Side-chain changes in an antibody Fv directed at a DUF6883 protein

The target is a DUF6883 domain-containing protein from Cyanophyceae.

Target sequence: MKLTSNLVIQDEKLTKYLLVYHAESDKSGYLALAGYSLDNWEVLKSDIIKAMEVAEIAKVKQTNWGIQFEVKSEWYGPNGRLIKVITIWQQDEGSDSVRFITLKPDRSQEK

Starting Fv, numbered sequentially along each chain: VH: QVQLVQSGAEVKKPGASVKVSCKASGYTLTDIRIHWVRQAPGQGLEWMGYIRKDKGKTKYNEKFRGKATMTSDTSASTAYMELSSLRSDDTAVYYCARADHSLHYAAYWGQGTTVTVSS VL: DIVMTQSPSTLSASVGDRVTITCKASQDTTEFFAWYQQKPGKAPKLLISDAFIEVSGVPSRFSGSGSGTEFTLTISSLQPDDFATYFCQQLGMSSDTFGQGTKLEIK

Co-folded model of the target and the binder:
């Protein structure tokens, strides 16, 4: 099963969260390994959306405020390196769109 | 424009029950949960649970299971919360709330219903 | 369950001050996090969703930041209208949890 709904990624998720260093739960270091930075944040946005076209939903959860989806994906970043992530999405109650929440490394298949 | 209008203040004696209403207006969406949040005097906010108006499905914070009963009347666009076996520590303001269609947090709140339990 | 701890419990400040309110979660809750303002006798008002996304109509002096277990609400230049209690909220899978509140008193 795939996310086939209207996908929305708020630009601030990329410019204020994913690609900015944080002392805890930092995503920017992991994304930098595949060549992502604030300088090319639009490429990351596009690559995430493109990855959802072929990726399958791994998990569906009900939350108190909507439906949450986990999607495992992998793709080649702008520097040619493979990145593996779990993206988390939520369809807010009453919405036709599915909103990006976060991503985290998919380390389940590291060897 | 979404509005949530709650029933008026209630004064009750211990052991009684009370039923608070929350009428939604100003929107056309039918499948929106109504959440209930309690605030005791001088205290913070406590999430009590929700009801889905169109399906009557409920979820309760375990603290309030057996104390609160949430129901709805879809034809009247109204959610209800009944508190049973009232005690003085049930004295609080009770809010209903719901999400906006673009947000998953409580964007719309009722004005609150004060329930006072005193002998 | 996730415990939410706000600091400080009470904050006194003057008009024009920059103030910061912190909320700390007992475990990682990144972006399932919101800030509310509540004035005496009124319902809470949503200010910030997803830790850093300002809700439409909220003054630009309010901003949120944070990730993981620590989140902050900042008011860059305090106004008289900002006298209120502020609550953080995390969205749990089984239950939501609010912080205990920070009362902001204007001198």
């Amino acid at each position: 099963m795939k996310l086939t709904s209207n996908l929305v990624i708020q630009d601030e998720k990329l410019t204020k969260y994913l690609l900015v260093y944080h002392a805890e739960s930092d995503k920017s270091g992991y994304l930098a390994l595949a060549g992502y930075s604030l300088d090319n944040w639009e490429v990351l946005k596009s690559d995430i959306i493109k990855a959802m076209e072929v990726a399958e939903i791994a998990k569906v959860k009900q939350t108190n405020w909507g439906i949450q989806f986990e999607v495992k994906s992998e793709w080649y970043g702008p520097n040619g390196r493979l990145i593996k992530v779990i993206t988390i999405w939520q369809q807010d109650e009453g919405s036709d769109s599915v909103r990006f929440i976060t991503l985290k490394p998919d380390r389940s298949q590291e060897k | 424009q979404v509005q949530l209008v709650q029933s008026g203040a209630e004064v009750k004696k211990p052991g009684a029950s009370v039923k608070v209403s929350c009428k939604a207006s100003g929107y056309t969406l039918t499948d929106i949960r109504i959440h209930w949040v309690r605030q005791a005097p001088g205290q913070g906010l406590e999430w009590m649970g929700y009801i889905r108006k169109d399906k009557g499905k409920t979820k309760y914070n375990e603290k309030f299971r057996g104390k609160a009963t949430m129901t709805s009347d879809t034809s009247a666009s109204t959610a209800y919360m009944e508190l049973s076996s009232l005690r003085s520590d049930d004295t609080a303001v009770y809010y209903c709330a719901r999400a906006d269609h673009s947000l998953h947090y409580a964007a719309y709140w009722g004005q609150g219903t004060t329930v006072t339990v005193s002998s | 369950d996730i415990v939410m701890t706000q600091s400080p419990s009470t904050l006194s400040a003057s008009v024009g001050d920059r103030v910061t309110i912190t909320c700390k979660a007992s475990q990682d809750t990144t972006e399932f996090f919101a800030w509310y303002q509540q004035k005496p006798g009124k319902a809470p008002k949503l200010l910030i969703s997803d830790a850093f996304i300002e809700v439409s109509g909220v003054p630009s002096r309010f901003s949120g930041s944070g990730s993981g277990t620590e989140f902050t609400l900042t008011i860059s230049s305090l106004q008289p209208d900002d006298f209120a209690t502020y609550f953080c909220q995390q969205l749990g899978m089984s239950s939501d949890t609010f912080g205990q509140g920070t009362k902001l008193e204007i001198k």

Every structure and binding outcome described here comes from prediction, not measurement.

1. The first candidate changes E to M at position L:31 and D to M at position L:96 (L: and H: mark the light and heavy chains; target residues have no prefix). The predicted interface is more stable, and this becomes the current lead. In CDR-L1, L:M31 keeps the packing on Y17 but gives up the hydrogen bond to it and the contacts with I101 and T102. In CDR-L3, hydrogen bonds from L:D96 to N64 and W65 give way to a glancing contact with W65. Burying less charge may outweigh these losses, though neither change can be credited alone.

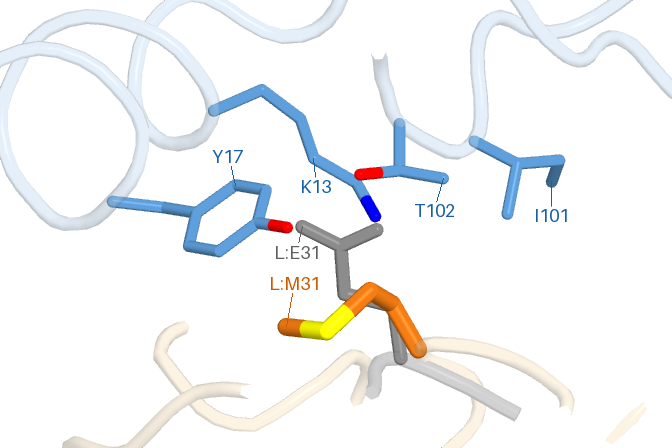
E to M at position L:31, with the old side chain gray, the new one orange, and target residues K13, Y17, I101 and T102 blue. Each close-up shows one of several predicted models, with close polar atoms joined by dashes; a bond that most other predictions lack is treated as absent in the text.

2. With L to F at position L:91 and S to T at position L:95, both in CDR-L3, predicted binding weakens. L:F91 rests against W65 as the leucine does, L:T95 stays peripheral, and H:K59 loses contact with N64. The larger ring finds no new partner, but the contacts give no clear cause for the decline.

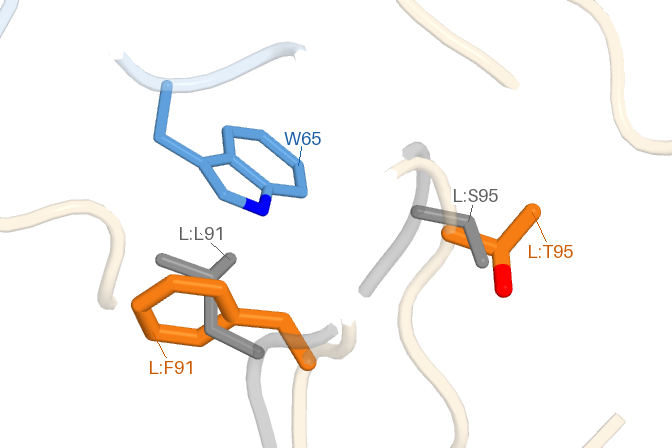
L to F at position L:91 and S to T at position L:95, beside W65.

3. The candidate with R to T at position H:33 and D to N at position L:50 is set against the current lead, and its computed binding is far inferior. No reliable pose emerges. In the lead, H:R33 of CDR-H1 forms a salt bridge with E93 and L:D50 of CDR-L2 hydrogen-bonds to Q10, so neutralizing both may loosen each chain's hold.

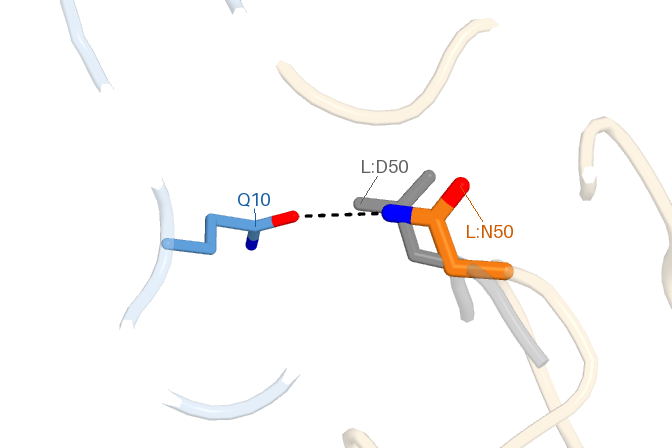
D to N at position L:50, beside Q10.

4. With H to G at position H:104 in place, modelled binding falls. This CDR-H3 histidine hydrogen-bonds to Q90 and D92 and lies against the latter, whereas glycine makes no lasting contact. The likely cost is the loss of these polar interactions without adequate compensation.

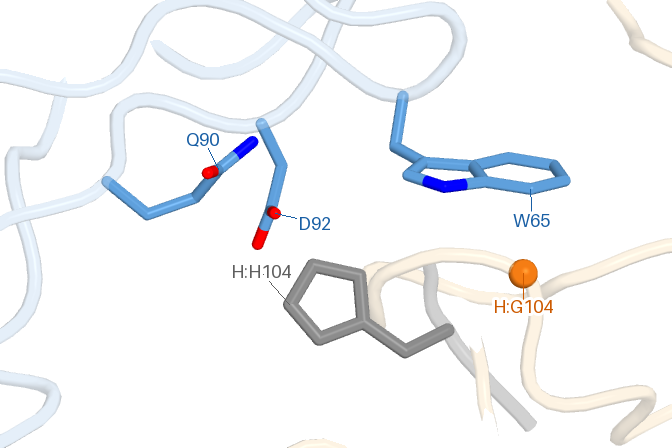
H to G at position H:104, with W65, Q90 and D92.

5. After H to R at position H:104, the predicted interface is about as stable as before, and the lead is retained. Arginine trades the histidine's hydrogen bonds for a salt bridge with D92, but also brings its positive charge near R99. Attraction and repulsion may roughly cancel.

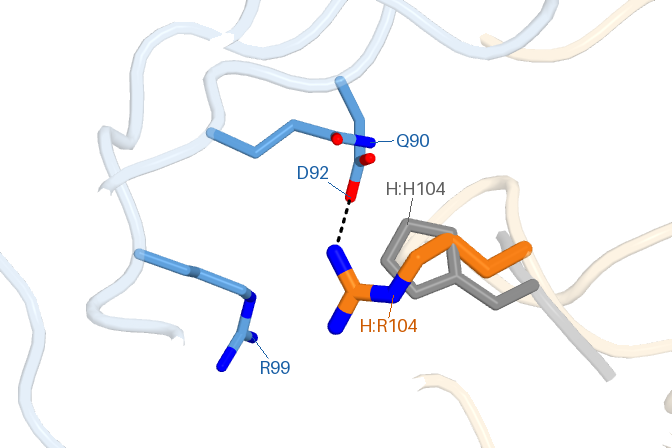
H to R at position H:104, with Q90, D92 and R99.

6. With F to Q at position L:52 in CDR-L2, computed binding holds steady, and the change is not adopted. Glutamine still lies against K16 and Y17, although the backbone hydrogen bond to K16 disappears. An aromatic ring therefore seems dispensable here.

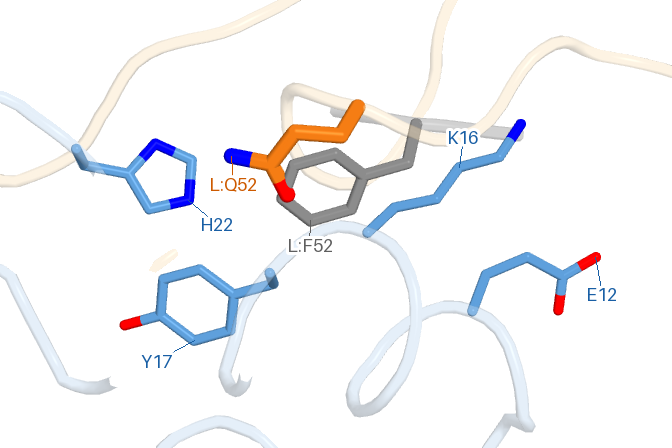
F to Q at position L:52, with E12, K16, Y17 and H22.

7. Compared with the current lead, the candidate carrying R to N at position H:52 and M to D at position L:31 has inferior predicted binding. In CDR-H2, the short, neutral asparagine loses the arginine's salt bridge with E93. L:D31 touches I101 instead of Y17, putting a carboxylate beside a hydrophobic side chain. Either effect could be responsible.

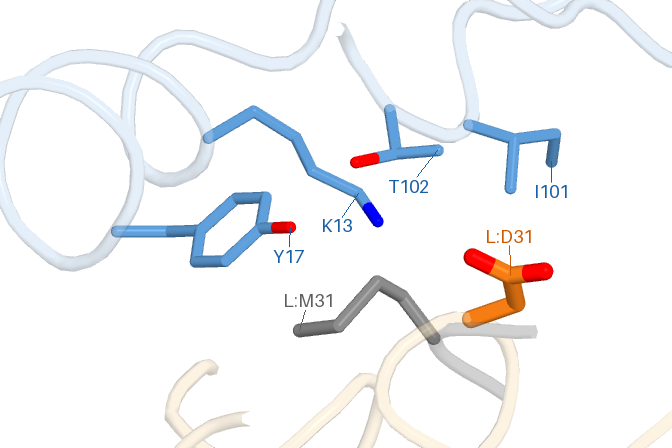
M to D at position L:31, with K13, Y17, I101 and T102.

8. With D to S at position L:50 and M to L at position L:96 in place, expected binding falls sharply. Serine only grazes Q10, losing the aspartate's hydrogen bond, while L:L96 remains as marginal to W65 as the methionine. This suggests L:50 as the costlier site, although the changes are not separated.

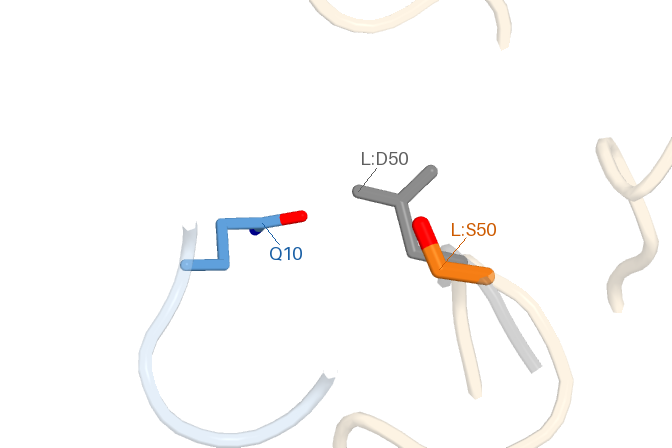
D to S at position L:50, beside Q10.

9. The modelled interface after G to I at position L:92 is far less stable. The backbone of this CDR-L3 glycine hydrogen-bonds to W65; isoleucine keeps no steady contact, and H:H104 also lets go of D92. A branched side chain probably cannot fit the space or backbone shape available to glycine.

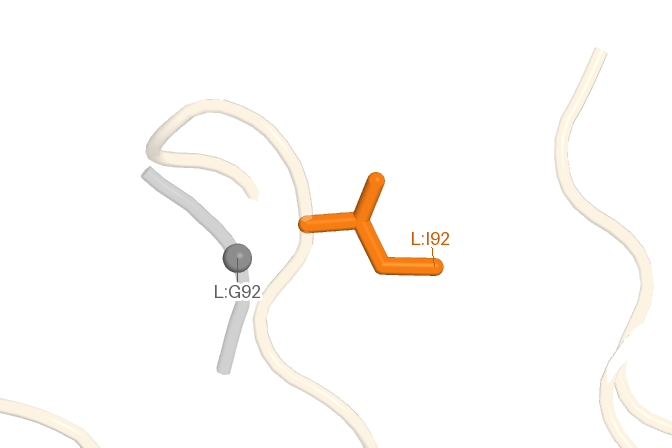
G to I at position L:92, with no target residue near enough to draw.

10. With K to N at position H:57 and L to F at position L:91, predicted binding weakens. CDR-H2 loses the salt bridge from H:K57 to E93, while L:F91 preserves the packing on W65. The lost charge pair is a plausible cause, but phenylalanine also features in the weaker candidate 2 and may contribute.

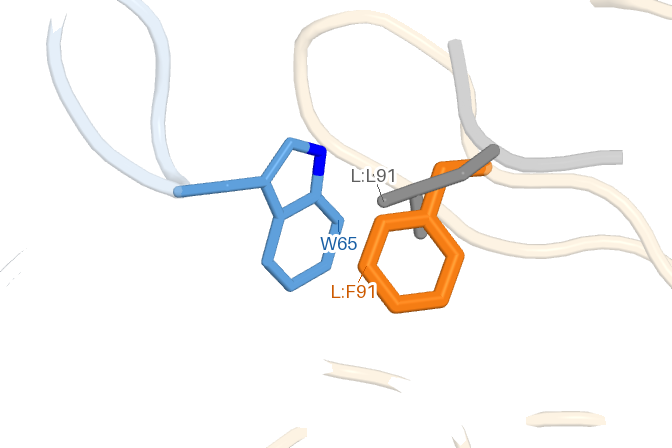
L to F at position L:91, beside W65.

11. The candidate with D to Y at position L:50 and G to L at position L:92 is set against the current lead, and its modelled binding is far inferior. It cannot be placed on the target with confidence. Added bulk may disrupt the hydrogen bonds to Q10 and W65, the latter in keeping with candidate 9.

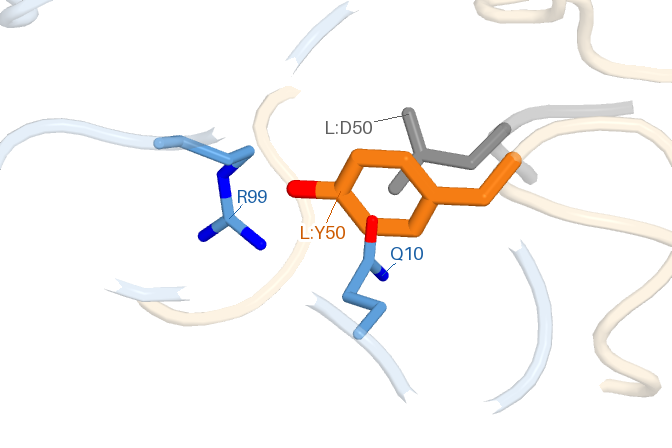
D to Y at position L:50, overlaid on the earlier design's pose, with Q10 and R99.

12. With H to G at position H:104 and L to K at position L:91 in place, predicted binding rises, and both changes enter the current lead. H:G104 gives up the histidine's hydrogen bonds and only brushes D92 and R99. L:K91 lies against W65, as leucine did, while H:R33 gains packing on N64 and E93. Because the glycine alone is unfavorable, the lysine appears to supply the gain in this background. Its own contacts do not explain why, since its charge sits near that of R99.

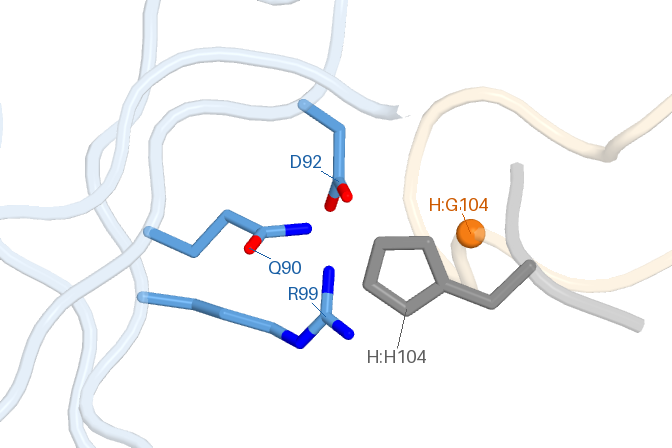
H to G at position H:104, with Q90, D92 and R99.

13. After M to R at position L:31 and F to W at position L:52, the computed interface is much less stable. Arginine only skims Y17, I101 and T102, in place of the methionine's packing on Y17. Tryptophan keeps Y17 but loses K16. The surface around Y17 may accommodate these larger side chains poorly.

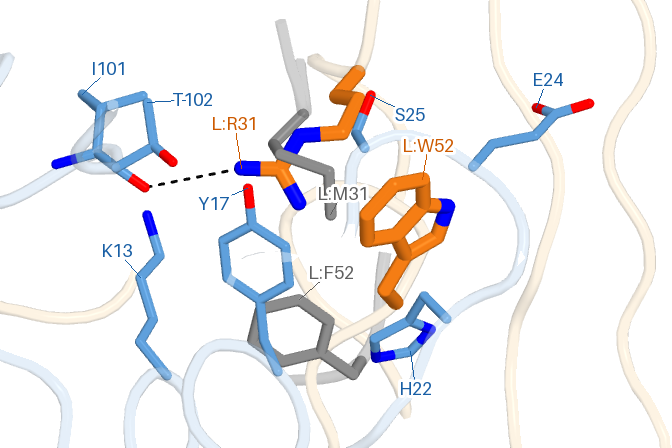
M to R at position L:31 and F to W at position L:52, with target residues including K13, Y17, I101 and T102.

14. With R to M at position H:33 and D to Q at position L:50, modelled binding weakens. H:M33 still touches E93 but forfeits the salt bridge and a hydrogen bond to the N64 backbone. L:D50, which in this lead pairs with K13 and R99, gives way to a glutamine that hydrogen-bonds to both and to Q10. Neutral contacts seem an incomplete substitute for charge pairs at one or both sites.

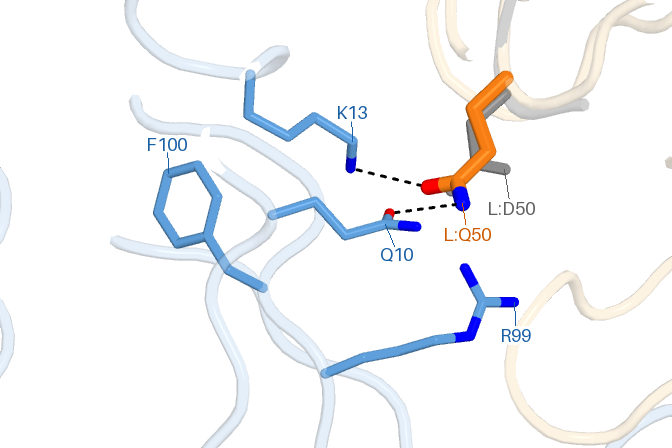
D to Q at position L:50, with Q10, K13, R99 and F100.

15. Against the current lead, the candidate with K to F at position L:91 and M to H at position L:93 is predicted to bind far less well. L:F91 stays on W65, and both new residues form backbone hydrogen bonds to it. However, the methionine's packing on K61 and T63 and its backbone pairing with N64 vanish, and H:Y50 loses its packing on N64. A looser grip on this stretch may explain the result.

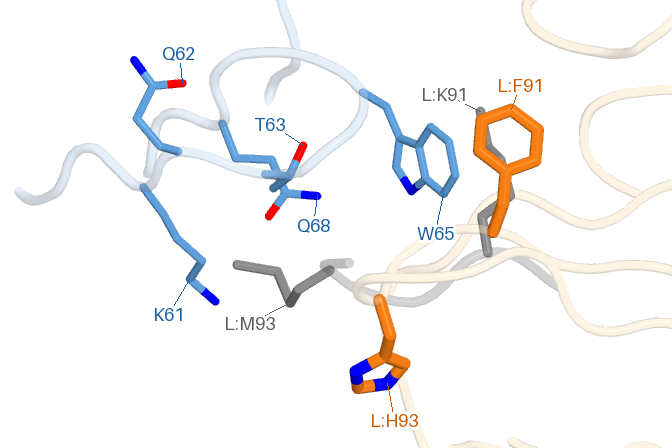
K to F at position L:91 and M to H at position L:93, with K61, Q62, T63, W65 and Q68.

16. With D to H at position H:54 and D to W at position L:50 in place, expected binding falls steeply. The model finds no dependable pose. Removing the CDR-H2 aspartate should ease repulsion from E93, so the likelier cause is the bulky tryptophan, which cannot replace the salt bridges to K13 and R99.

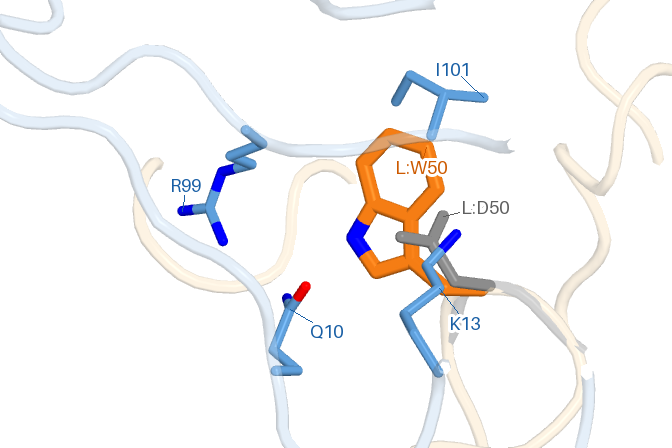
D to W at position L:50, with Q10, K13, R99 and I101.

17. The predicted interface after F to V at position L:52 is more stable, and this candidate becomes the current lead. Valine retains K16 and Y17 and adds E12, while neighboring L:I53 gains contact with K13. A compact hydrophobic side chain may let CDR-L2 settle more closely against this helix.

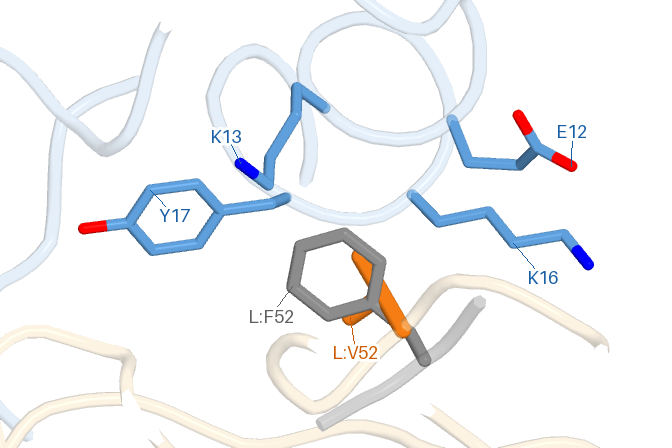
F to V at position L:52, with E12, K13, K16 and Y17.

18. With M to F at position L:31 and V to E at position L:52, computed binding weakens greatly. L:F31 contacts I101 and T102 instead of Y17, and L:E52 loses the valine's helix packing, barely reaching Y17 and H22. The pose shifts, breaking the salt bridge between H:R33 and E93. The ring's bulk, or repulsion between the new glutamate and E12, may drive the movement.

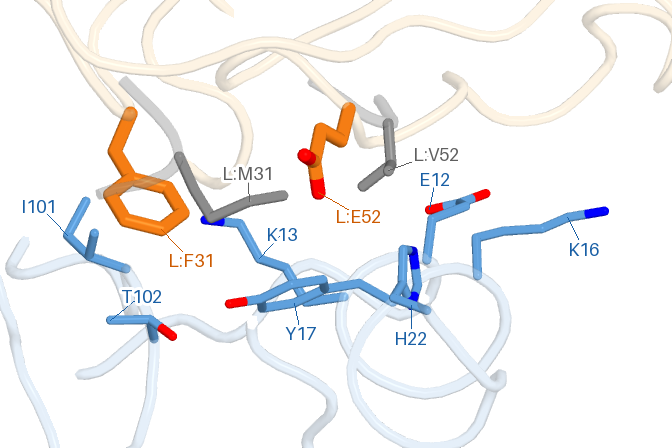
M to F at position L:31 and V to E at position L:52, with target residues including E12, Y17, H22, I101 and T102.

Candidate 17 is the best design overall, with a confidently modelled interface and predicted binding far better than that of the starting Fv. It carries forward L:M31, L:M96, H:G104, L:K91 and L:V52.

Final sequence: VH: QVQLVQSGAEVKKPGASVKVSCKASGYTLTDIRIHWVRQAPGQGLEWMGYIRKDKGKTKYNEKFRGKATMTSDTSASTAYMELSSLRSDDTAVYYCARADHSLGYAAYWGQGTTVTVSS VL: DIVMTQSPSTLSASVGDRVTITCKASQDTTMFFAWYQQKPGKAPKLLISDAVIEVSGVPSRFSGSGSGTEFTLTISSLQPDDFATYFCQQKGMSSMTFGQGTKLEIK

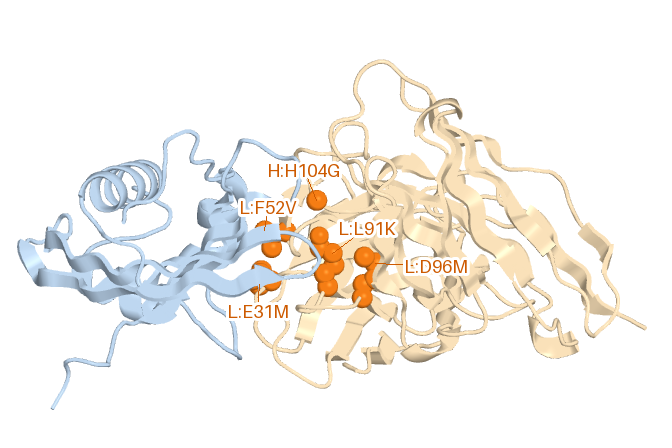
The final complex, with the target pale blue, the binder pale orange, and side chains that differ from the start as orange spheres.

The predictions favor a binder that surrounds W65, using H:R33, H:H35, H:Y50, L:K91 and L:M96. Glycine at L:92 supplies a backbone hydrogen bond there, and methionine at L:93 covers K61 and T63. Along the helix bearing Y17, they favor moderately sized nonpolar side chains: methionine at L:31 and valine at L:52. Complementary charges complete the interface, with arginines at H:33 and H:52 facing E93 and aspartate at L:50 pairing with K13 and R99. Glycine at H:104 is favored only alongside lysine at L:91.

The predictions disfavor bulk at L:92. They also disfavor replacing L:D50, removing positive charges near E93, placing phenylalanine at L:91, putting charged or aromatic residues at L:31, and using tryptophan or glutamate at L:52. These latter cautions rest on paired changes, so each position's share remains uncertain.